The target is a DUF4440 domain-containing protein from Streptacidiphilus pinicola.

Target sequence: MTMVAKEVFTMTTLTTDSVVRDPGSLSSRFVADCNRGDLDGLLALYEPQAVVVEPTGSLREGTAAVRAHLARLLSLRPAMTLLATRTVVAGELALGTSHWRCDATGPDGAAIRMESHSAELSRRQPDGSWLMLVDNPWGAVLP

Starting minibinder: MKKIKISKKFLKALIDLYKKVKKEGDDEELSQLAFNIYFILLDDDYDLDEEEKAAFEEIIAYNKR

Predicted structure:
Amino acid sequence: MTMVAKEVFTMTTLTTDSVVRDPGSLSSRFVADCNRGDLDGLLALYEPQAVVVEPTGSLREGTAAVRAHLARLLSLRPAMTLLATRTVVAGELALGTSHWRCDATGPDGAAIRMESHSAELSRRQPDGSWLMLVDNPWGAVLP
Amino acid sequence: MKKIKISKKFLKALIDLYKKVKKEGDDEELSQLAFNIYFILLDDDYDLDEEEKAAFEEIIAYNKR
Repeated sequence: MTMVAKEVFTMTTLTTDSVVRDPGSLSSRFVADCNRGDLDGLLALYEPQAVVVEPTGSLREGTAAVRAHLARLLSLRPAMTLLATRTVVAGELALGTSHWRCDATGPDGAAIRMESHSAELSRRQPDGSWLMLVDNPWGAVLP
Repeated sequence: MKKIKISKKFLKALIDLYKKVKKEGDDEELSQLAFNIYFILLDDDYDLDEEEKAAFEEIIAYNKR
């Protein structure tokens, strides 16, 4: 009993820390929260003033717009796979780039498959956690 | 509605990240960074030294095509 309780407490402390302390972990945390349908967990990865860039180039600015964007994603019942990720850190800022794939279901039941390279700019918070400030799920694929 | 605040300290941090990506990353990473911070750099005069100004102008030019 004691060993099991200590083991659970230890793992819970390590695994339930809701803050991301390594900016290189933001993409994997996003994928995990997305696959479990955890809207609040996803939103918690963003600064209140964060911007998400849509495929059209339109911007989702701030908590309410980002929440709506994430809720729309989750409504498609996504199964996301993180294929590769890289992170460059300079002081309090980091660039993360990821290769991702997502299998989803449209509102009419049609299968949807998406695959792209994302980029996010993240910032270290006063408490040492890292949050996304700009998130571009489709990246800047320049001609 | 909250907007990303641009301070001198924040702008300097962006330029430092740009320099590091330019040095350690590849062209795609640099392009992605330039694109992601384009939306931040739409504002006011910045008090930059010569090296910072050159980096800032390069970022702006990269996004104008």

Every structure here is predicted, and each verdict on binding is computed from those models rather than measured.

The first variant combines K5N, E29P and Q32N, and the calculation strongly disfavors it. In the parent, the binder's Glu29 forms a salt bridge with target Arg86, while its Gln32 hydrogen-bonds to the backbone of target Ala140. Proline removes the charge and may distort the second helix, and asparagine has less reach. The variant cannot be placed reliably, so these explanations remain tentative.

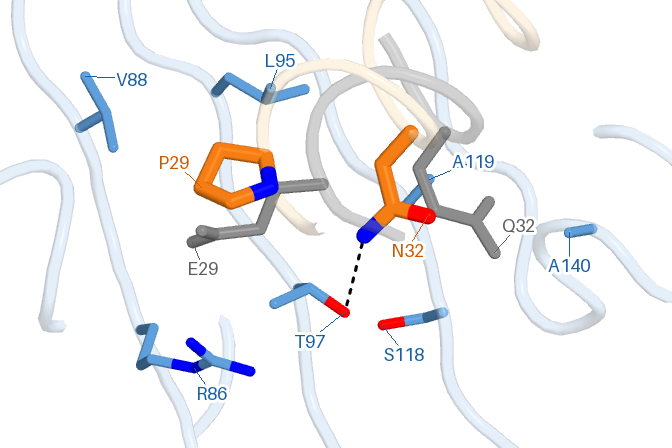
Q32N and E29P near target Arg86, Ala119 and Ala140, with old side chains gray, new ones orange and target residues blue. Each close-up shows one of several predicted models, with close polar atoms joined by dashes; the discussion ignores those that don't recur across predictions.

With L33I alone, the binder is predicted to bind more weakly. Either side chain rests on target Leu95, but binder Asn36 loses contact with target Val134. Isoleucine branches close to the backbone, which may suit this helical position less well.

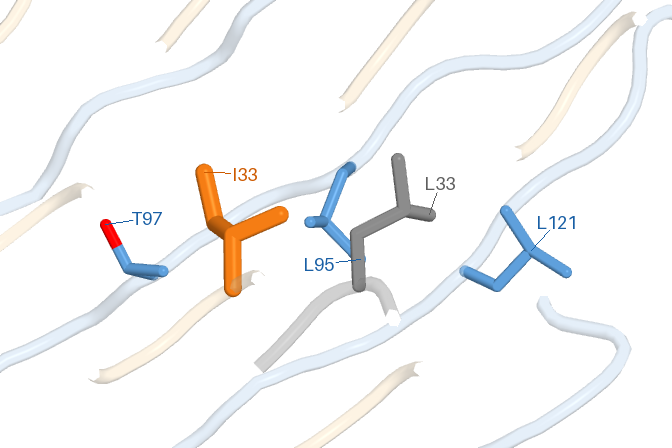
L33I beside target Leu95, Thr97 and Leu121.

Together, I4F, K20S and Q32F are heavily disfavored by the calculation. No dependable pose emerges. The parent's Ile4 lies against target Gln49 and Leu133, and its Lys20 hydrogen-bonds to the backbone of target Val89. Serine probably cannot reach that far, and phenylalanine cannot reproduce the hydrogen bond of binder Gln32.

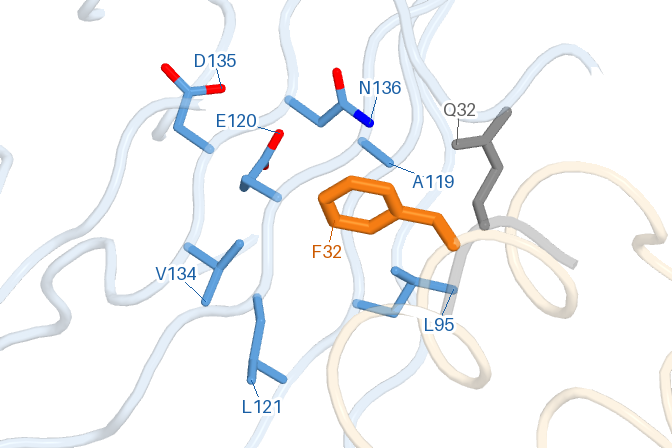
Q32F, laid onto the parent's pose, near target Ala119, Leu121 and Asn136.

The pair A13D and E28K is predicted to bind more tightly and becomes the parent. In the first helix, binder Asp13 keeps alanine's contact with target Leu93, adds Gly91 and hydrogen-bonds to the backbone of Glu92, despite that residue's like charge. Binder Lys28 reaches target His117, where glutamate had no steady partner. Either new attachment could explain the gain.

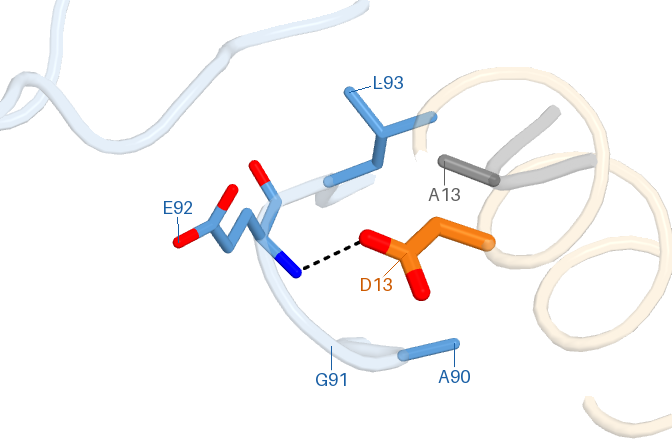
A13D at the target loop around Gly91, Glu92 and Leu93.

Combining I4H, L17V and L33F gives weaker predicted binding. Binder His4 no longer holds target Leu133, while Phe33 stays on target Leu95. The parent's Leu17 spreads across target Val88 to Ala90 and Leu93 to Leu95, but the smaller valine reaches only Ala90 and Leu93. Lost hydrophobic packing plausibly outweighs the salt bridges that appear elsewhere.

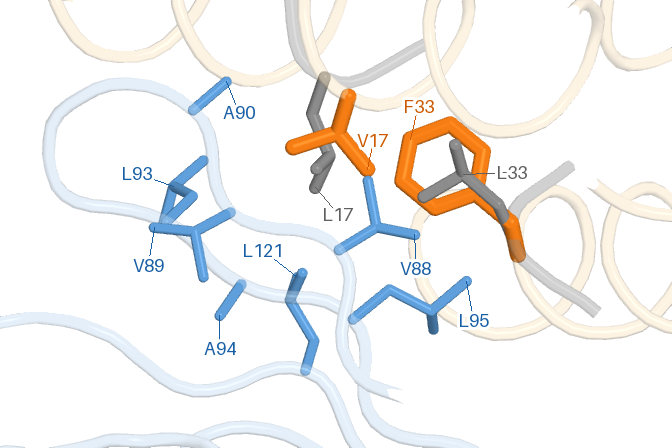
L17V and L33F against target Val88, Ala90, Leu93 and Leu95.

The calculation disfavors the single change I40K. Binder Ile40 only grazes target Leu121 in this parent, and lysine finds no lasting contact. A charge may be unwelcome in such nonpolar surroundings, and the backbone hydrogen bond from binder Lys5 to target Arg123 also disappears.

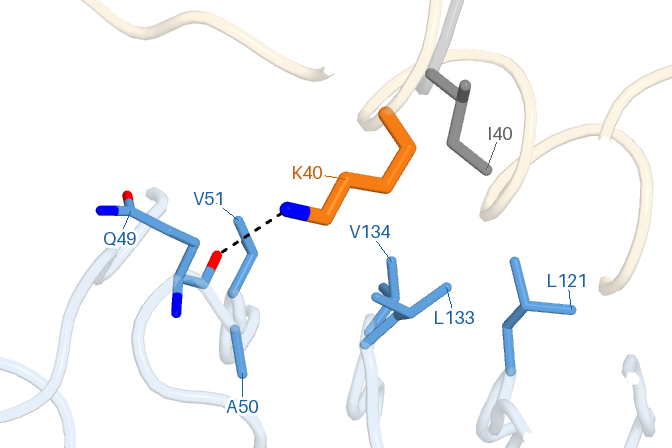
I40K near target Val51, Leu121 and Val134.

D26N with L33F leaves predicted binding about the same, so the parent stays. Binder Asn26, in the loop between the helices, just brushes target Arg86, and Phe33 takes over leucine's contact with target Leu95. An aromatic ring appears tolerable there, suggesting that L33F was not the main problem in its earlier combination.

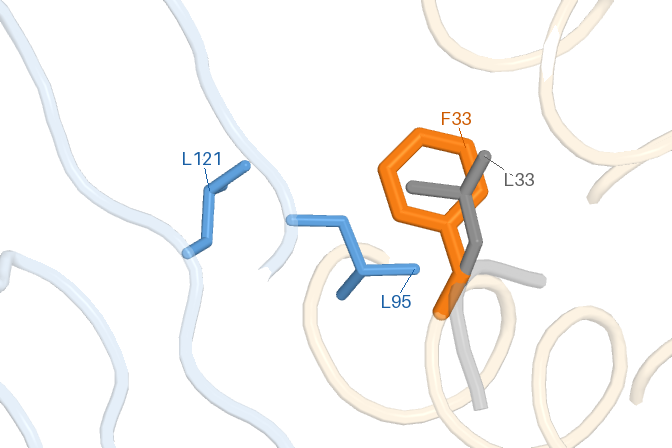
L33F beside target Leu95 and Leu121.

Q32H is predicted to bind more weakly. Histidine keeps the binder's contacts with target Ala119 and Gly139, adds Thr97 and hydrogen-bonds to the backbone of Ala140. These contacts do not explain the decline, a reminder that touching more of the target need not help.

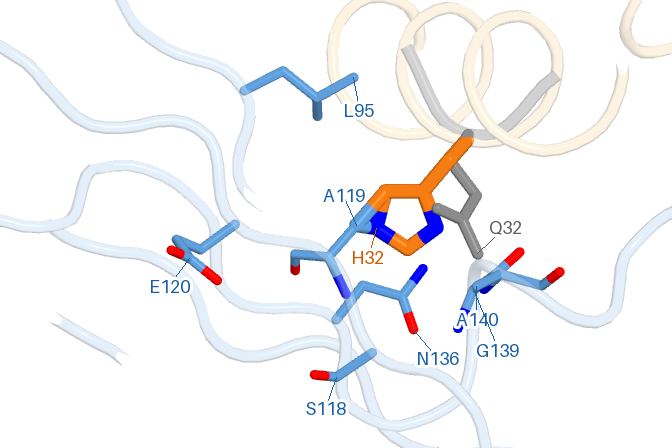
Q32H among target Ala119, Gly139 and Ala140.

F10E and N36Q together are favored by the calculation, and both carry forward. Binder Phe10 lay against target Leu93, Arg123 and Leu133, whereas glutamate gives up the leucines and forms a salt bridge with Arg123. The longer Gln36 stays on target Val134, and its neighbor on the helix, Gln32, gains a hydrogen bond to target Asn136. Better polar pairing may be responsible, though neither change is tested alone.

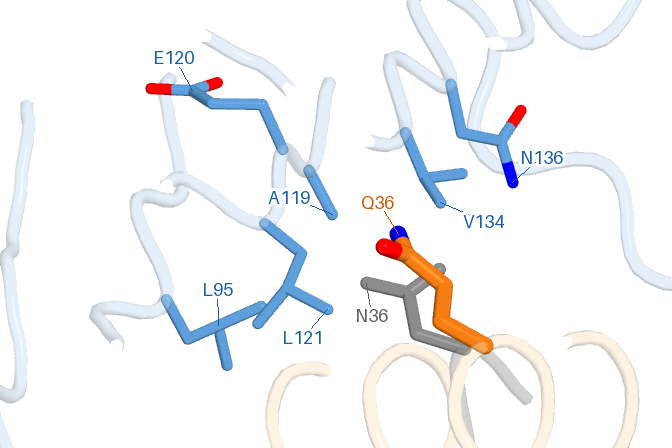
N36Q near target Leu121, Val134 and Asn136.

Swapping acid lengths with D13E and E29D makes little difference to the prediction, and the parent is retained. Binder Glu13 still hydrogen-bonds to the backbone of target Glu92. Binder Asp29 preserves both the salt bridge to target Arg86 and the hydrogen bond to Thr97. At these sites the carboxylate seems to matter more than its reach.

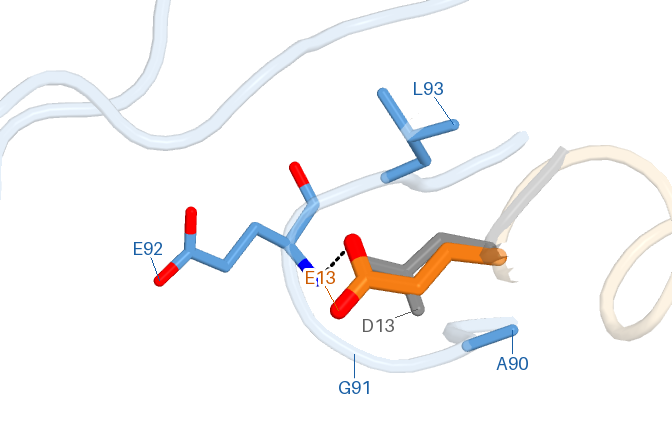
D13E beside target Gly91, Glu92 and Leu93.

The variant carrying F35Y and Q36N is predicted to bind more weakly. Binder Tyr35 extends phenylalanine's contacts with target Val53 and Val141 to Asn136, Ala140 and Leu142, and Asn36 remains on target Val134. However, binder Gln32 loses its hydrogen bonds to target Asn136 and the Gly139 backbone, a possible cost of either change.

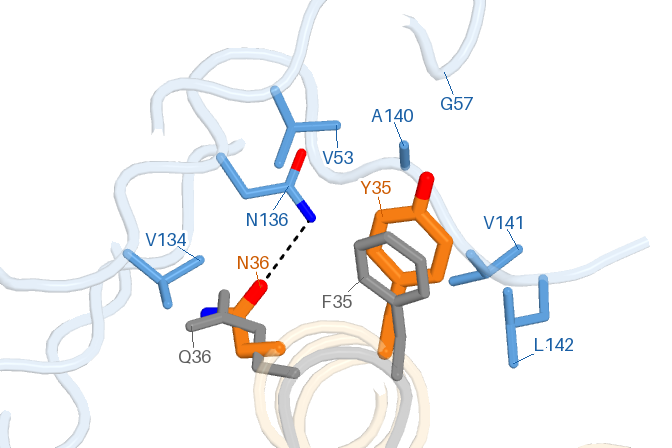
F35Y and Q36N near target Val53, Val134, Asn136 and Leu142.

Predicted binding falls sharply with E10W and E29Y. The model gives no trustworthy arrangement of the two chains. Bulky aromatics replace the binder acids that paired with target Arg123 and Arg86, so losing both salt bridges is a likely cause.

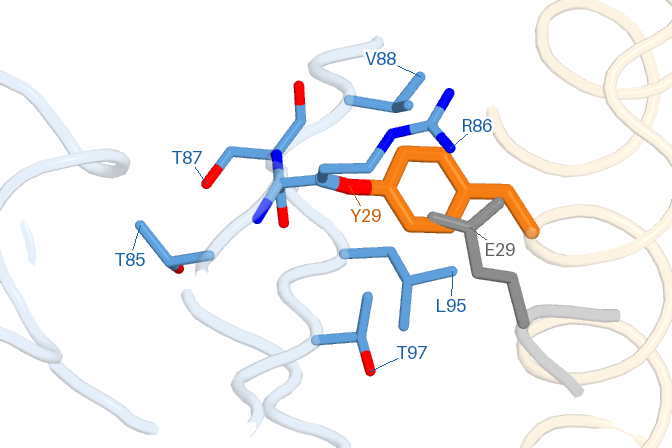
E29Y near target Arg86, Leu95 and Thr97.

I6V with I40N is disfavored by the calculation. Binder residue 6 only skims target Arg123 before and after. Asn40 sets a polar amide against target Val51 and Val134, while binder Leu14 loses target Leu121 and binder Phe39 loses target Val51. As with lysine, polarity at position 40 may be a poor match for this hydrophobic patch.

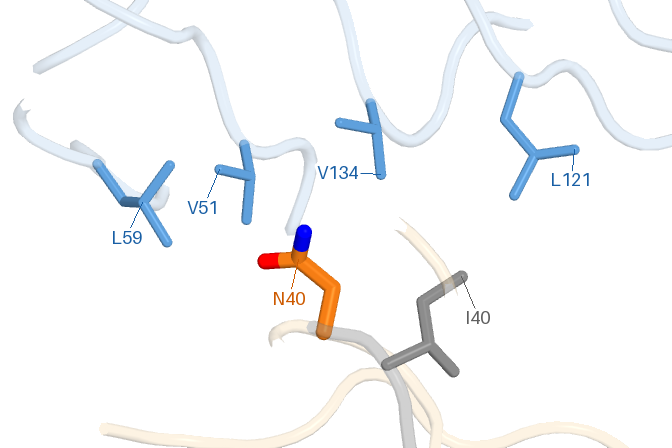
I40N among target Val51, Leu59, Leu121 and Val134.

Weaker binding is predicted for I4H with E29L. Histidine again finds no steady partner, where binder Ile4 sat on target Val51 and Leu133. Binder Leu29 packs against target Leu95 and Thr97 but cannot keep the salt bridge to Arg86. Binder Asp26 picks up that arginine, apparently without making good the losses.

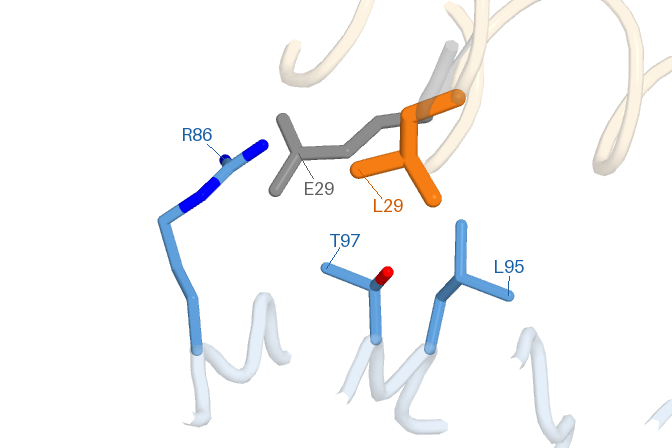
E29L beside target Arg86, Leu95 and Thr97.

The calculation favors I6M, K28L and S31D, which together define the new parent. Binder Met6 reaches target Leu93, whereas isoleucine only grazed Arg123. Binder Leu28 stays against target His117 without lysine's hydrogen bond, and Asp31 makes only a glancing contact with target Leu142. Added nonpolar packing is a reasonable explanation, but the contributions cannot be separated.

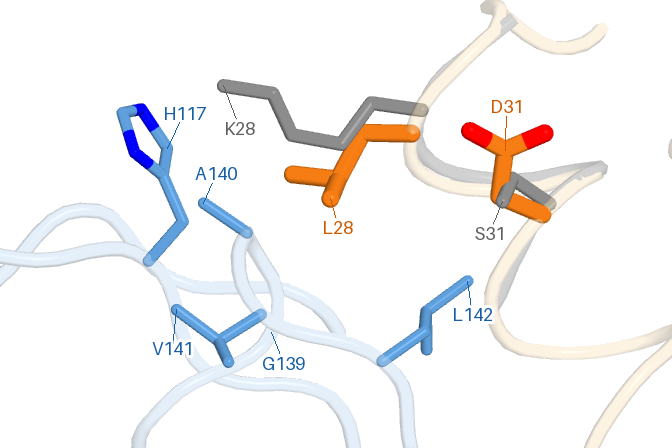
K28L and S31D near target His117, Val141 and Leu142.

A variant with G25P, E29N and Q32E is predicted to bind more weakly. Binder Pro25 loses glycine's faint contact with target Arg86, and neutral Asn29 gives up the salt bridge to it. Binder Glu32 still bonds to target Asn136 but not to the Gly139 backbone, perhaps because it lacks glutamine's hydrogen-bond donor.

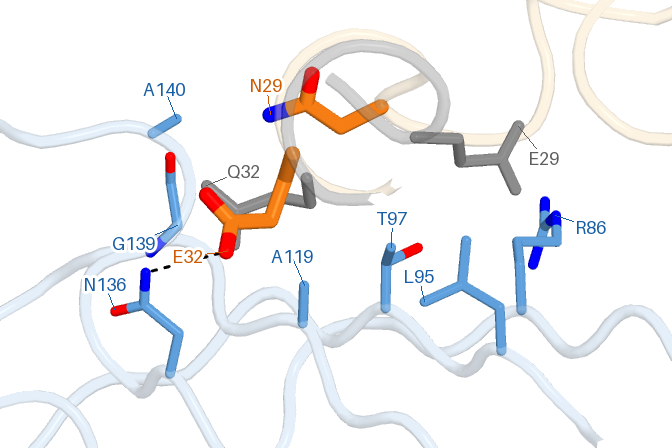
Q32E and E29N near target Arg86, Asn136 and Gly139.

F35Y on its own is favored by the calculation and is kept. Binder Phe35 touched target Leu59, Leu142 and Pro143, while tyrosine retains only Pro143. Binder Phe39 comes away from target Val51 and Leu59, and binder Ile40 settles onto both of them and Val134, so the benefit may come from this repacking. The earlier decline with F35Y could therefore reflect the accompanying Q36N or the different parent.

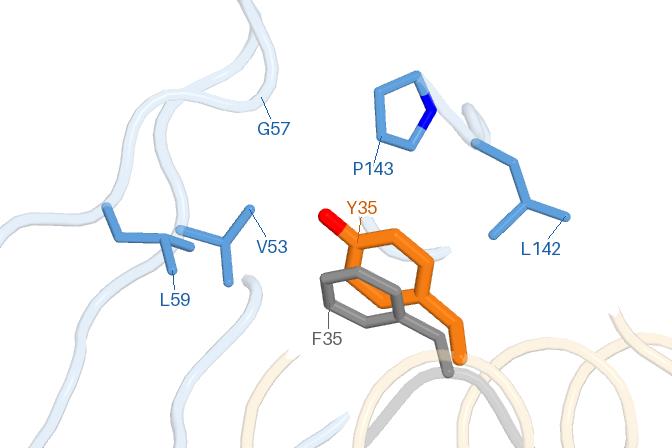
F35Y near target Leu59, Leu142 and Pro143.

This variant is the best design overall. It carries I6M, F10E, A13D, E28L, S31D, F35Y and N36Q, has a confidently modelled interface and is predicted to bind far more tightly than the starting minibinder.

Final sequence: MKKIKMSKKELKDLIDLYKKVKKEGDDLELDQLAYQIYFILLDDDYDLDEEEKAAFEEIIAYNKR

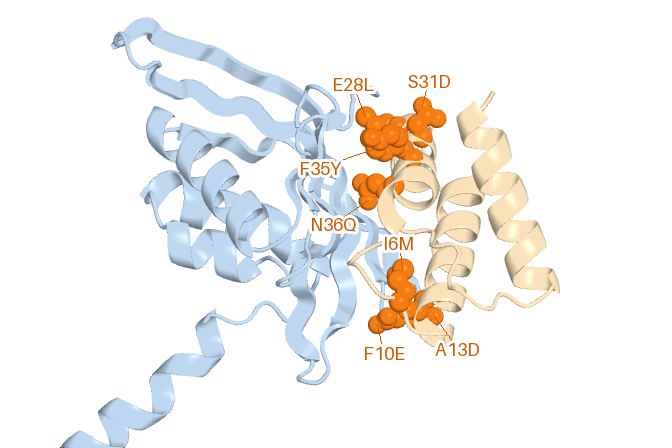
The final complex, with the target pale blue, the binder pale orange and side chains that differ from the start as orange spheres.

Against this target, the predictions favor nonpolar side chains over the strands. On the binder, that means Leu17 across target Val88 to Ala90 and Leu93 to Leu95, Ile4 on target Val51 and Leu133, and Ile40 on target Val51, Leu59 and Val134. Binder position 33 takes leucine, or apparently phenylalanine, over target Leu95. Tyrosine is preferred at 35 alongside Gln36, while Met6 and Leu28 have support only as part of a combination.

Around this packing, the models favor acids at binder positions 10 and 29, facing target Arg123 and Arg86, and another at 13 to meet the backbone of target Glu92. Glutamine suits binder position 32, where it bonds to target Asn136 and Gly139, and no variant replacing it keeps pace with its parent. The clearest changes to avoid, each disfavored alone, are isoleucine at 33, lysine at 40 and histidine at 32. Combined changes also argue against removing the acid at 29, shortening Leu17 or putting histidine at 4.